Antibody mutations against a Microcystis DUF4926 domain

A lone lysine stands out in this site on the DUF4926 domain-containing protein from Microcystis, where every other charged residue is acidic. Around it, polar loops flank strands bearing hydrophobic side chains. The binder is an antibody Fv. All structures and effects on binding described here come from computation, with no measurement behind them.

Target sequence: MQTVQLFQQVKLCGDVPDTIFKKGDQGTIVEYLPPNEQQSEAGYLLEMFDNNETLDVIAVPISWITSIN

Starting Fv: VH: EVQLQQSGAELVKPGASVKLSCTASGFSIKKSLIHWVKQRPEQGLEWIGRIDPGDGETKYDPKFQGKATITADTSSNAAYLQLSSLTSEDTAVYFCARRRYTAAYWGQGTLVTVSS VL: DIVLTQSPASLAVSLGQRATISCRASESVFKIFLDSLHWYQQKPGQPPKLLIYRASELASGIPTRFSGSGSRTDFTLTINPVEADDVATYYCQQSNLDYYAFGGGTKLEIK

A model of the two together, with the target as the first chain:
């Protein structure tokens, strides 16, 4: 369980299907996604980086990310 | 600037194979899925498949299983589409594309003409 | 497999009026948090251009007279007001983990 805020950097707890992103990859939270009928857990849009380049923006459930230690 | 530069037009005979290239500049293809899309003359867009160049994993529309082979070479920063056993139905423009959050980047397309 | 059905196949609209293009999916394109349904514009001899992503979000550099609506299986692209530069073919496209699909396209003409 973690407490995170918009624009905080986080890392993935596992691989994200249908993306290039794997466990440990880091991103920045850019949007909160409320729960819905297909997903009872809230989520975040993550902006995924490599150095100074944005690679993609992905949507993940909150339990799929953790704070950077 | 992100760009996808595709190889030039091909005129080929039925039964042959062709390999089209899509070279990226402004980004590393290891950091993006690369898609291939077919468009026959005066027809709509058909998704062929995509590759994750980082690990070589591919997915294809079932209609293109056995017809298309998608590969990538990260050292040359390019993805490739090979089409086998060409018929007149394969005459089309073939696009490569990269999707990003608020934008999509498409190559200029490669015309393949299959004629007797 | 998800099949996208666009209607109409073509339409002619007067300058300054509203154009409405429909896309229906054979099953929901809503995955986890977002509808993975996008709209593209294509002019002859050019690659497709992204207009709307995730059903309703305006892509970078696209005029606000383009808008998208709908969810799950029923989606609409609206152009209001229609301008001469909008003569093109419009495609809906879905993306998900297993495969991507395009609708059959809708040609827009000025009458």
């Amino acid at each position: 369980m973690q407490t995170v805020q918009l624009f905080q950097q986080v890392k993935l707890c596992g691989d994200v299907p249908d993306t290039i992103f794997k466990k440990g990859d880091q991103g920045t939270i850019v949007e909160y996604l409320p729960p819905n009928e297909q997903q009872s857990e809230a989520g975040y849009l993550l902006e995924m980086f490599d150095n100074n380049e944005t690679l993609d923006v992905i949507a993940v459930p909150i339990s799929w990310i953790t704070s950077i230690n | 600037e992100v760009q996808l530069q595709q190889s030039g037009a091909e005129l080929v005979k039925p039964g042959a194979s062709v390999k089209l290239s899509c070279t990226a500049s402004g980004f590393s293809i290891k950091k993006s899925l690369i898609h291939w899309v077919k468009q026959r003359p005066e027809q709509g867009l058909e998704w062929i498949g995509r590759i994750d160049p980082g690990d070589g994993e591919t997915k294809y529309d079932p209609k293109f299983q056995g017809k298309a082979t998608i590969t990538a070479d990260t050292s040359s920063n390019a993805a490739y589409l090979q089409l086998s056993s060409l018929t007149s139905e394969d005459t089309a423009v073939y696009f490569c594309a990269r999707r990003r959050y608020t934008a999509a980047y498409w190559g200029q397309g490669t015309l393949v003409t299959v004629s007797s | 497999d998800i099949v996208l059905t666009q209607s109409p196949a073509s339409l002619a609209v007067s300058l300054g009026q509203r154009a409405t293009i429909s896309c229906r999916a054979s099953e929901s394109v809503f995955k986890i948090f977002l509808d993975s349904l996008h709209w593209y514009q294509q002019k002859p001899g050019q690659p497709p251009k992204l207009l709307i992503y995730r059903a309703s979000e305006l892509a970078s550099g696209i005029p606000t007279r383009f808008s998208g609506s709908g969810s799950r299986t029923d989606f609409t692209l609206t152009i209001n007001p229609v301008e001469a530069d909008d003569v093109a073919t419009y495609y809906c496209q879905q993306s998900n983990l297993d495969y991507y699909a395009f609708g059959g396209g809708t040609k827009l003409e000025i009458k």

Binder residues are marked HC (heavy chain) or LC (light chain), and unmarked residues belong to the target. Numbering runs sequentially along each chain and follows no antibody scheme. Each mutant is built on and compared with the baseline, the best design so far.

LC F33E replaces a CDR-L1 ring that lies against L33, Q39, A42, G43 and P61. Predicted affinity is about the same. The glutamate keeps only the L33 contact and adds a hydrogen bond to N36, while LC I32 loses its hold on N36 and Q39. The new polar contact may offset some lost packing.

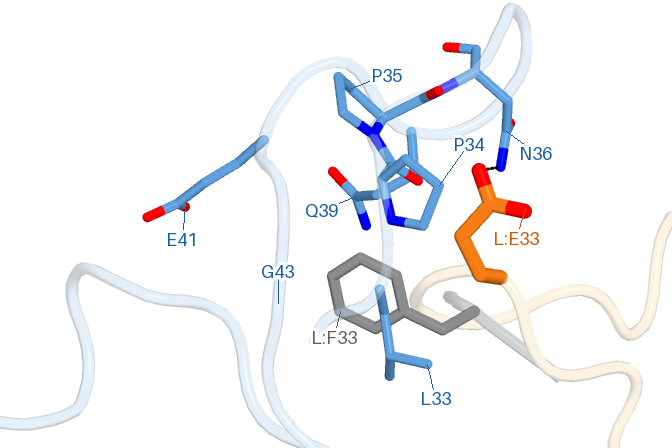
LC F33E near target L33, N36 and Q39, with the old side chain gray, the new one orange and target residues blue. In every panel, a dashed line is a polar contact in that particular model; the text counts only contacts that most of the models share.

LC K31L/L97V changes a lysine with no steady target contact and a CDR-L3 leucine resting on P17 and D18. The pair is computed to be neutral. LC L31 also stays clear of the target, and the shorter valine reaches only D18, suggesting that the P17 contact is worth little here.

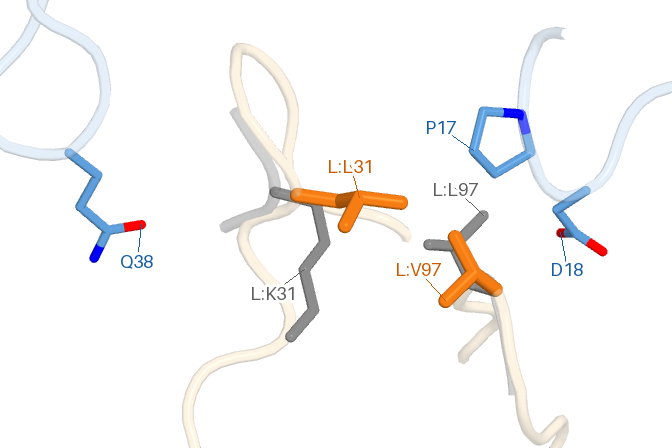
LC K31L/L97V with target P17, D18 and Q38.

In HC S32V/R98W, the serine only brushes I20, and the CDR-H3 arginine grazes E53 and L55. Predicted binding holds steady. Valine remains at the edge of I20, tryptophan finds no lasting partner, and LC F30 slips off Q38. The added hydrophobic bulk appears to go unused.

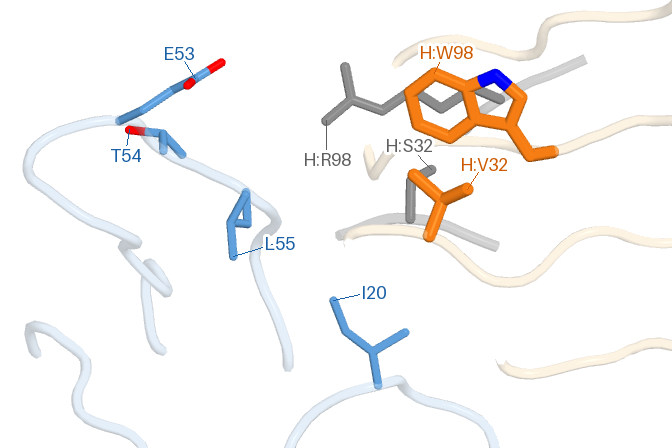
HC S32V/R98W with target I20, E53, T54 and L55.

LC F30M/R54P alters a ring lying on N36 and Q38 and a CDR-L2 arginine just within reach of E31 and L45. This is an equivalent predicted binder. Methionine covers the same two loop residues, so an aromatic ring seems unnecessary, and proline gives up only marginal contacts.

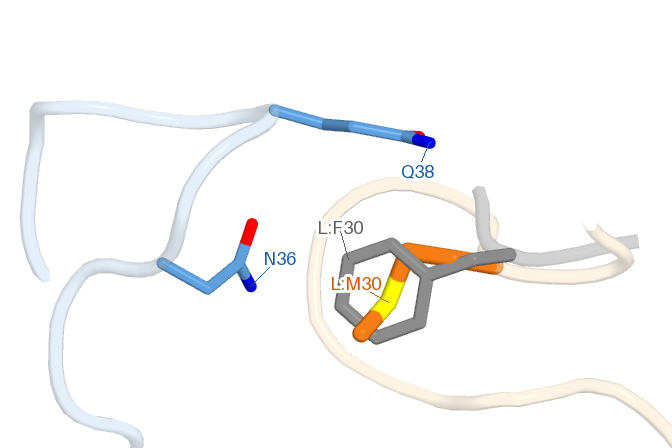
LC F30M beside target N36 and Q38.

HC K31Y replaces a CDR-H1 lysine that lies along D50 and L55 and forms a salt bridge with D50. Predicted affinity decreases, and the mutant is dropped. The complex cannot be modelled with confidence, so its contacts are unknown. Lysine offers both a hydrocarbon stem for L55 and a positive tip for D50, and losing that charge pair is a likely cause.

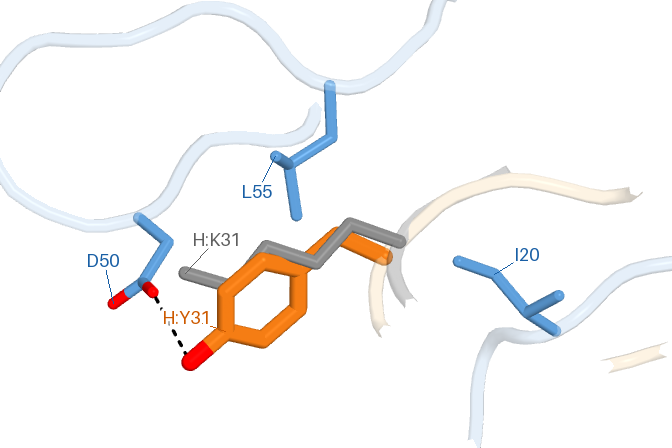
HC K31Y with target I20, D50 and L55.

LC I32T/L97F changes the isoleucine that touches Q39 and hydrogen-bonds through its backbone to N36, along with the leucine on P17 and D18. The computed effect is negligible. Threonine preserves both interactions and adds a backbone bond to Q38, while phenylalanine touches only D18. Main-chain bonds can survive a change of side chain, which may explain the tolerance at LC 32.

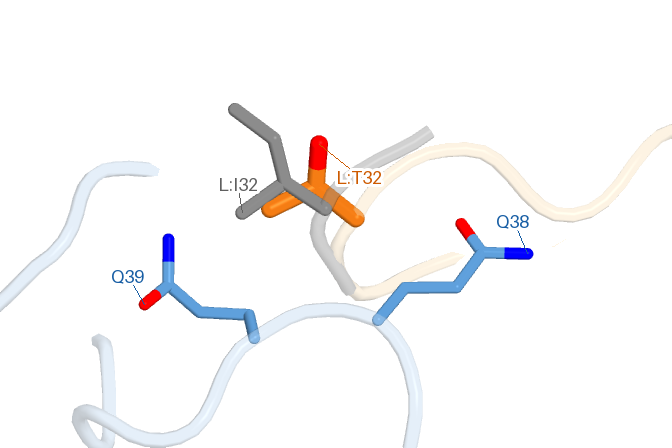
LC I32T beside target Q38 and Q39.

HC R100K/Y101K mutates two CDR-H3 residues: the arginine bonded to the T54 backbone and the tyrosine against V57. Predicted affinity stays level. HC K100 keeps the bond and adds a salt bridge to E53, and HC K101 still lies on V57. Lysine apparently fills both roles, although the extra charge pair brings no net gain.

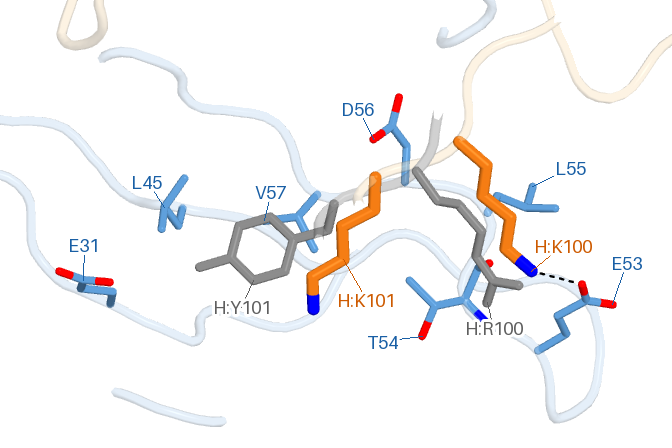
HC R100K/Y101K along target E53, T54, L55, D56 and V57.

HC R50I/R100D replaces a CDR-H2 arginine without a steady target contact and the arginine bonded to T54. The result is a far poorer predicted binder, with no reliable binding geometry, and is discarded. Aspartate cannot donate the hydrogen bond and would bring negative charge near E53 and D56. That is a plausible cause, but HC R50I could contribute as well.

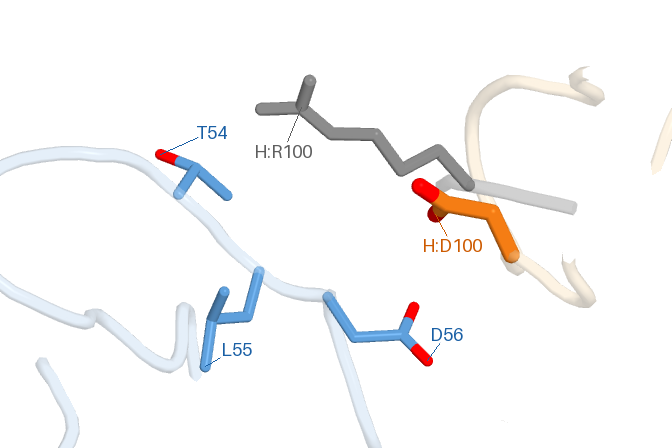
HC R100D with target T54, L55 and D56.

LC F30W enlarges the ring that rests on N36 and Q38. Predicted affinity hardly moves. Tryptophan has the same partners, while elsewhere HC R100 gains a bond to the L55 backbone and LC I32 leaves Q39. This polar loop seems to offer a larger ring nothing more.

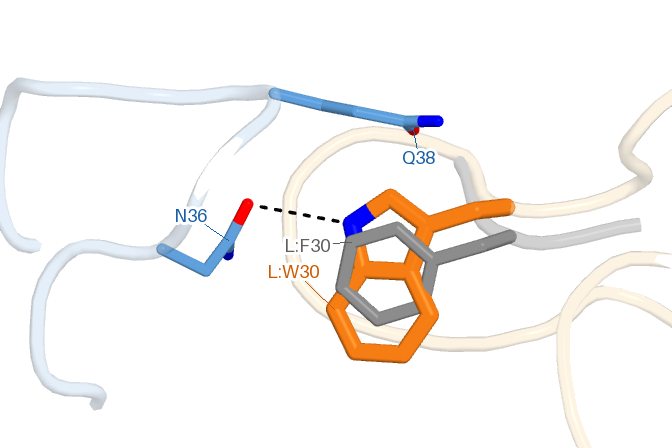
LC F30W beside target N36 and Q38.

LC F33Y adds a hydroxyl to the ring in the patch formed by L33, Q39, A42, G43 and P61. It is computed to be neutral. Tyrosine extends the packing to E41 and A59 and hydrogen-bonds to the backbone of E41, A42 and G43, though LC I32 loses Q39. The new bonds may merely repay the cost of stripping water from these polar groups.

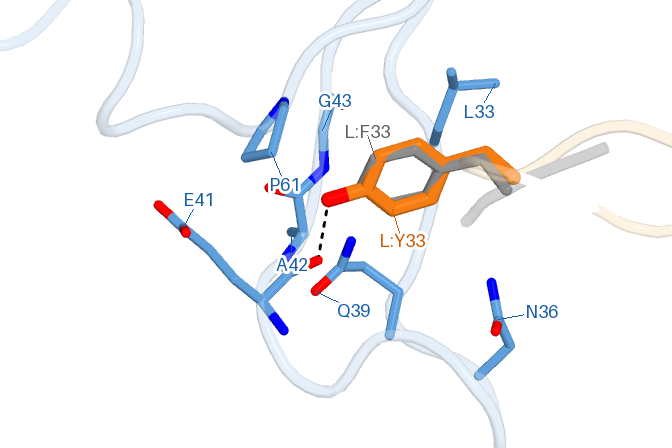
LC F33Y among target L33, Q39, E41, A42, G43 and P61.

HC K31L/D52P changes the lysine on D50 and L55 and the CDR-H2 aspartate against I20. The pair is computed to be unfavorable and is not kept. Its placement on the target is uncertain. Leucine, like tyrosine, cannot pair with D50, which fits a need for positive charge, but the proline may also distort its loop.

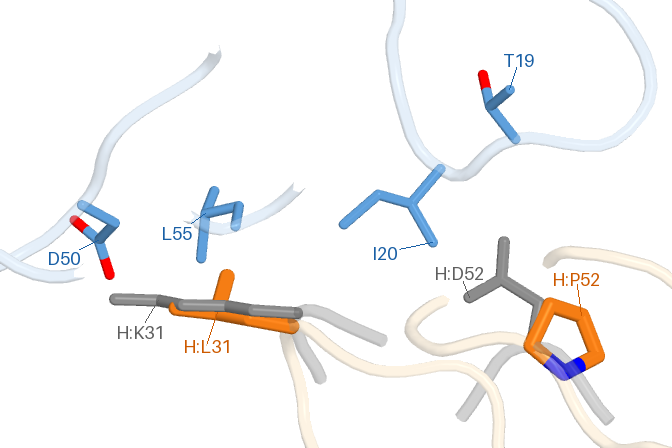
HC K31L/D52P with target T19, I20, D50 and L55.

LC I32S/F33P replaces the isoleucine at N36 and Q39 and the neighboring ring that spans L33 to P61. The mutant is a comparable predicted binder. Serine only skims P61, and proline settles on G43, A59, V60 and P61. LC F30 loses Q38, but HC L33 gains D18 and T19, and LC Y100 bonds to D18. Gains on that loop may balance the losses around CDR-L1.

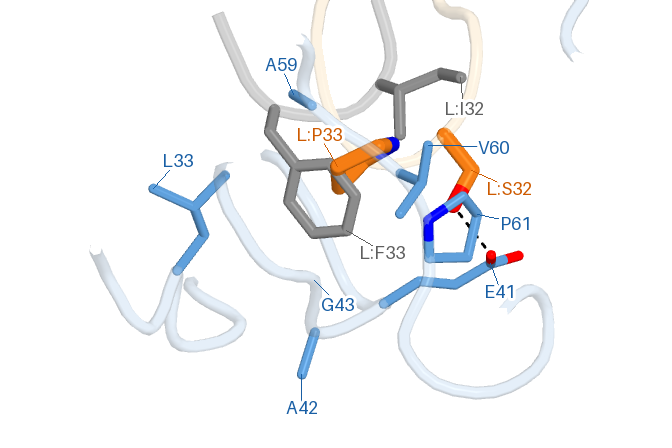
LC I32S/F33P with target L33, G43, A59, V60 and P61.

HC R98A truncates the arginine that grazes E53 and L55. Predicted affinity increases sharply, and this mutant becomes the baseline. Alanine has no steady target contact itself. Instead, HC Y101 gains T54, HC L33 gains T19, and LC R54 bonds to the V57 backbone, while LC I32 releases N36 and Q39. Removing bulk probably lets CDR-H3 and its neighbors seat better. That would also explain why the mutant with tryptophan here, which likewise removes the charge, shows no gain.

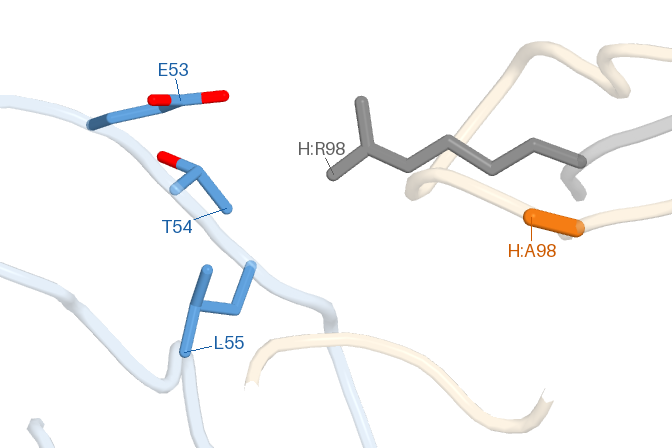
HC R98A with target E53, T54 and L55.

LC L34A/S95P changes a CDR-L1 leucine against A59 and a CDR-L3 serine at the fringe of D18. The combination is computed to be strongly unfavorable and is set aside. No dependable model of the complex emerges. Lost hydrophobic cover over A59 or a proline-strained CDR-L3 could be responsible, and the two cannot be separated.

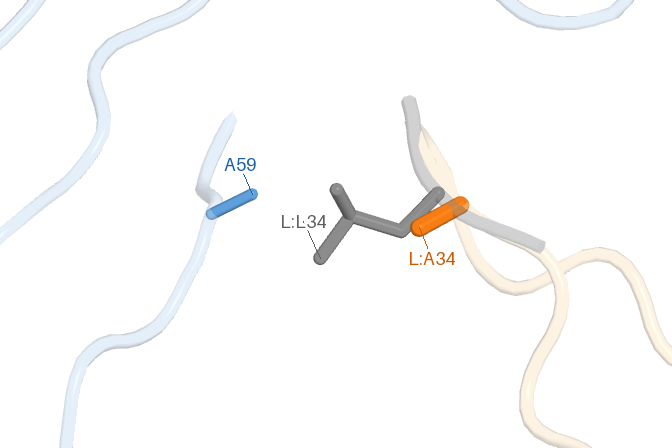
LC L34A beside target A59.

LC F30L/L97I replaces the ring on N36 and Q38 and a leucine that now only brushes D18. This is a better predicted binder and takes over as the baseline. LC L30 lies against E37 and Q38 and makes a backbone bond to Q38, and LC I32 recovers its bond to N36. The isoleucine at LC 97 remains marginal. A compact leucine may let the two loops approach more closely than phenylalanine, methionine or tryptophan does, although neither mutation is tested alone.

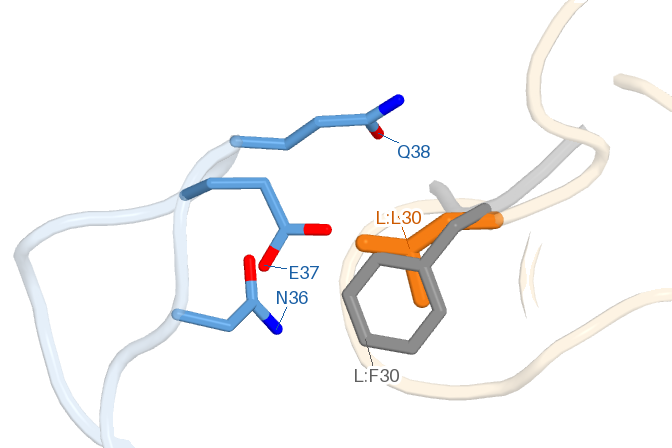
LC F30L with target N36, E37 and Q38.

HC K30S shortens a CDR-H1 lysine at the margin of I20. Predicted affinity is essentially unchanged, and the baseline stands. Serine is just as peripheral, so charge seems to matter little here, unlike at neighboring HC K31.

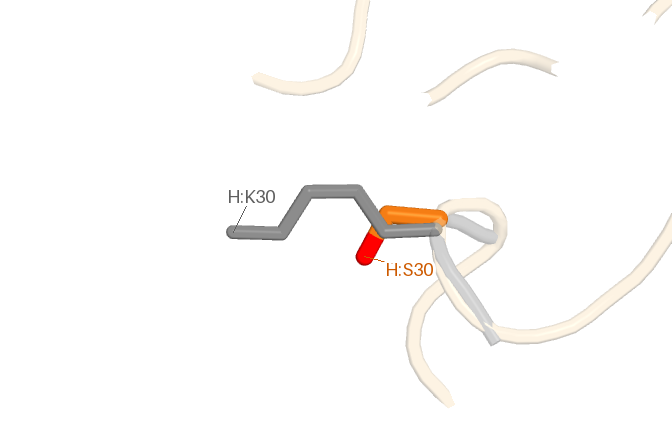
HC K30S, with no target residue close enough to be drawn.

LC K31L/Y100K changes two residues that both engage D18 in this baseline, the lysine by a salt bridge and the tyrosine by a hydrogen bond. Predicted affinity increases, and both mutations are kept. LC K100 takes over the salt bridge, LC L31 lightly touches Q38, and LC I97 now rests on P17 and D18. Supplying the charge from CDR-L3 may draw that loop closer to the target, though the gain belongs to the pair.

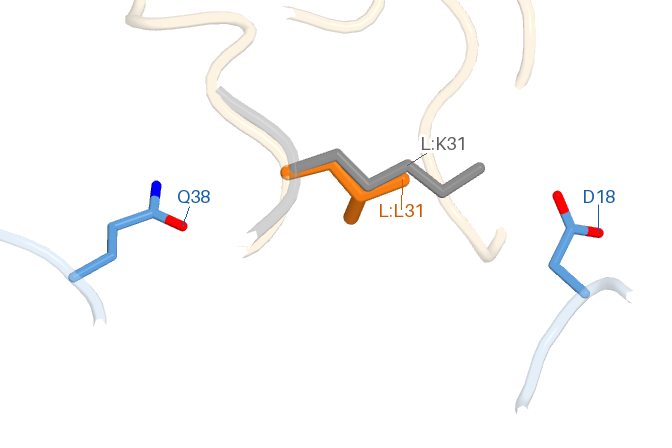
LC K31L with target D18 and Q38.

This last baseline is the best design overall. It carries HC R98A and LC F30L/K31L/L97I/Y100K and is a far better predicted binder than the start, with a confidently modelled interface.

Final Fv: VH: EVQLQQSGAELVKPGASVKLSCTASGFSIKKSLIHWVKQRPEQGLEWIGRIDPGDGETKYDPKFQGKATITADTSSNAAYLQLSSLTSEDTAVYFCAARRYTAAYWGQGTLVTVSS VL: DIVLTQSPASLAVSLGQRATISCRASESVLLIFLDSLHWYQQKPGQPPKLLIYRASELASGIPTRFSGSGSRTDFTLTINPVEADDVATYYCQQSNIDYKAFGGGTKLEIK

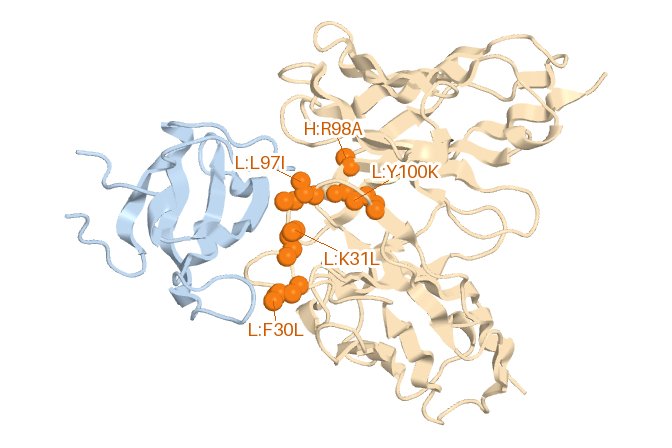
The final complex, with the target pale blue, the binder pale orange and side chains that differ from the start as orange spheres.

The predictions favor a binder that answers this site's charges. In the final model, HC K31 pairs with D50, HC R100 with E53, HC R50 and LC K100 with D18, and framework residue LC R72 with E37. The lone lysine, K22, meets HC D52 and HC D55. Among these, positive charge has the clearest support at HC 31, while either arginine or lysine serves at HC 100.

Between the charges, the predictions favor good fit over size. The clearest gain comes from a small residue at HC 98, with HC Y101 lying along T54, D56 and V57. HC L33 covers D18 to I20, and aliphatic LC I97 rests on P17 and D18. Leucine at LC 30 suits the N36 to Q38 loop, which it and LC I32 hold through backbone bonds. LC F33 and LC L34 cover the patch around A59, although LC 32 and LC 33 accept quite varied side chains. The changes to avoid are an uncharged HC 31, renewed bulk at HC 98 and, less certainly because they appear only in pairs, an acid at HC 100, loss of HC R50, a truncated LC 34, or proline at HC 52 or LC 95.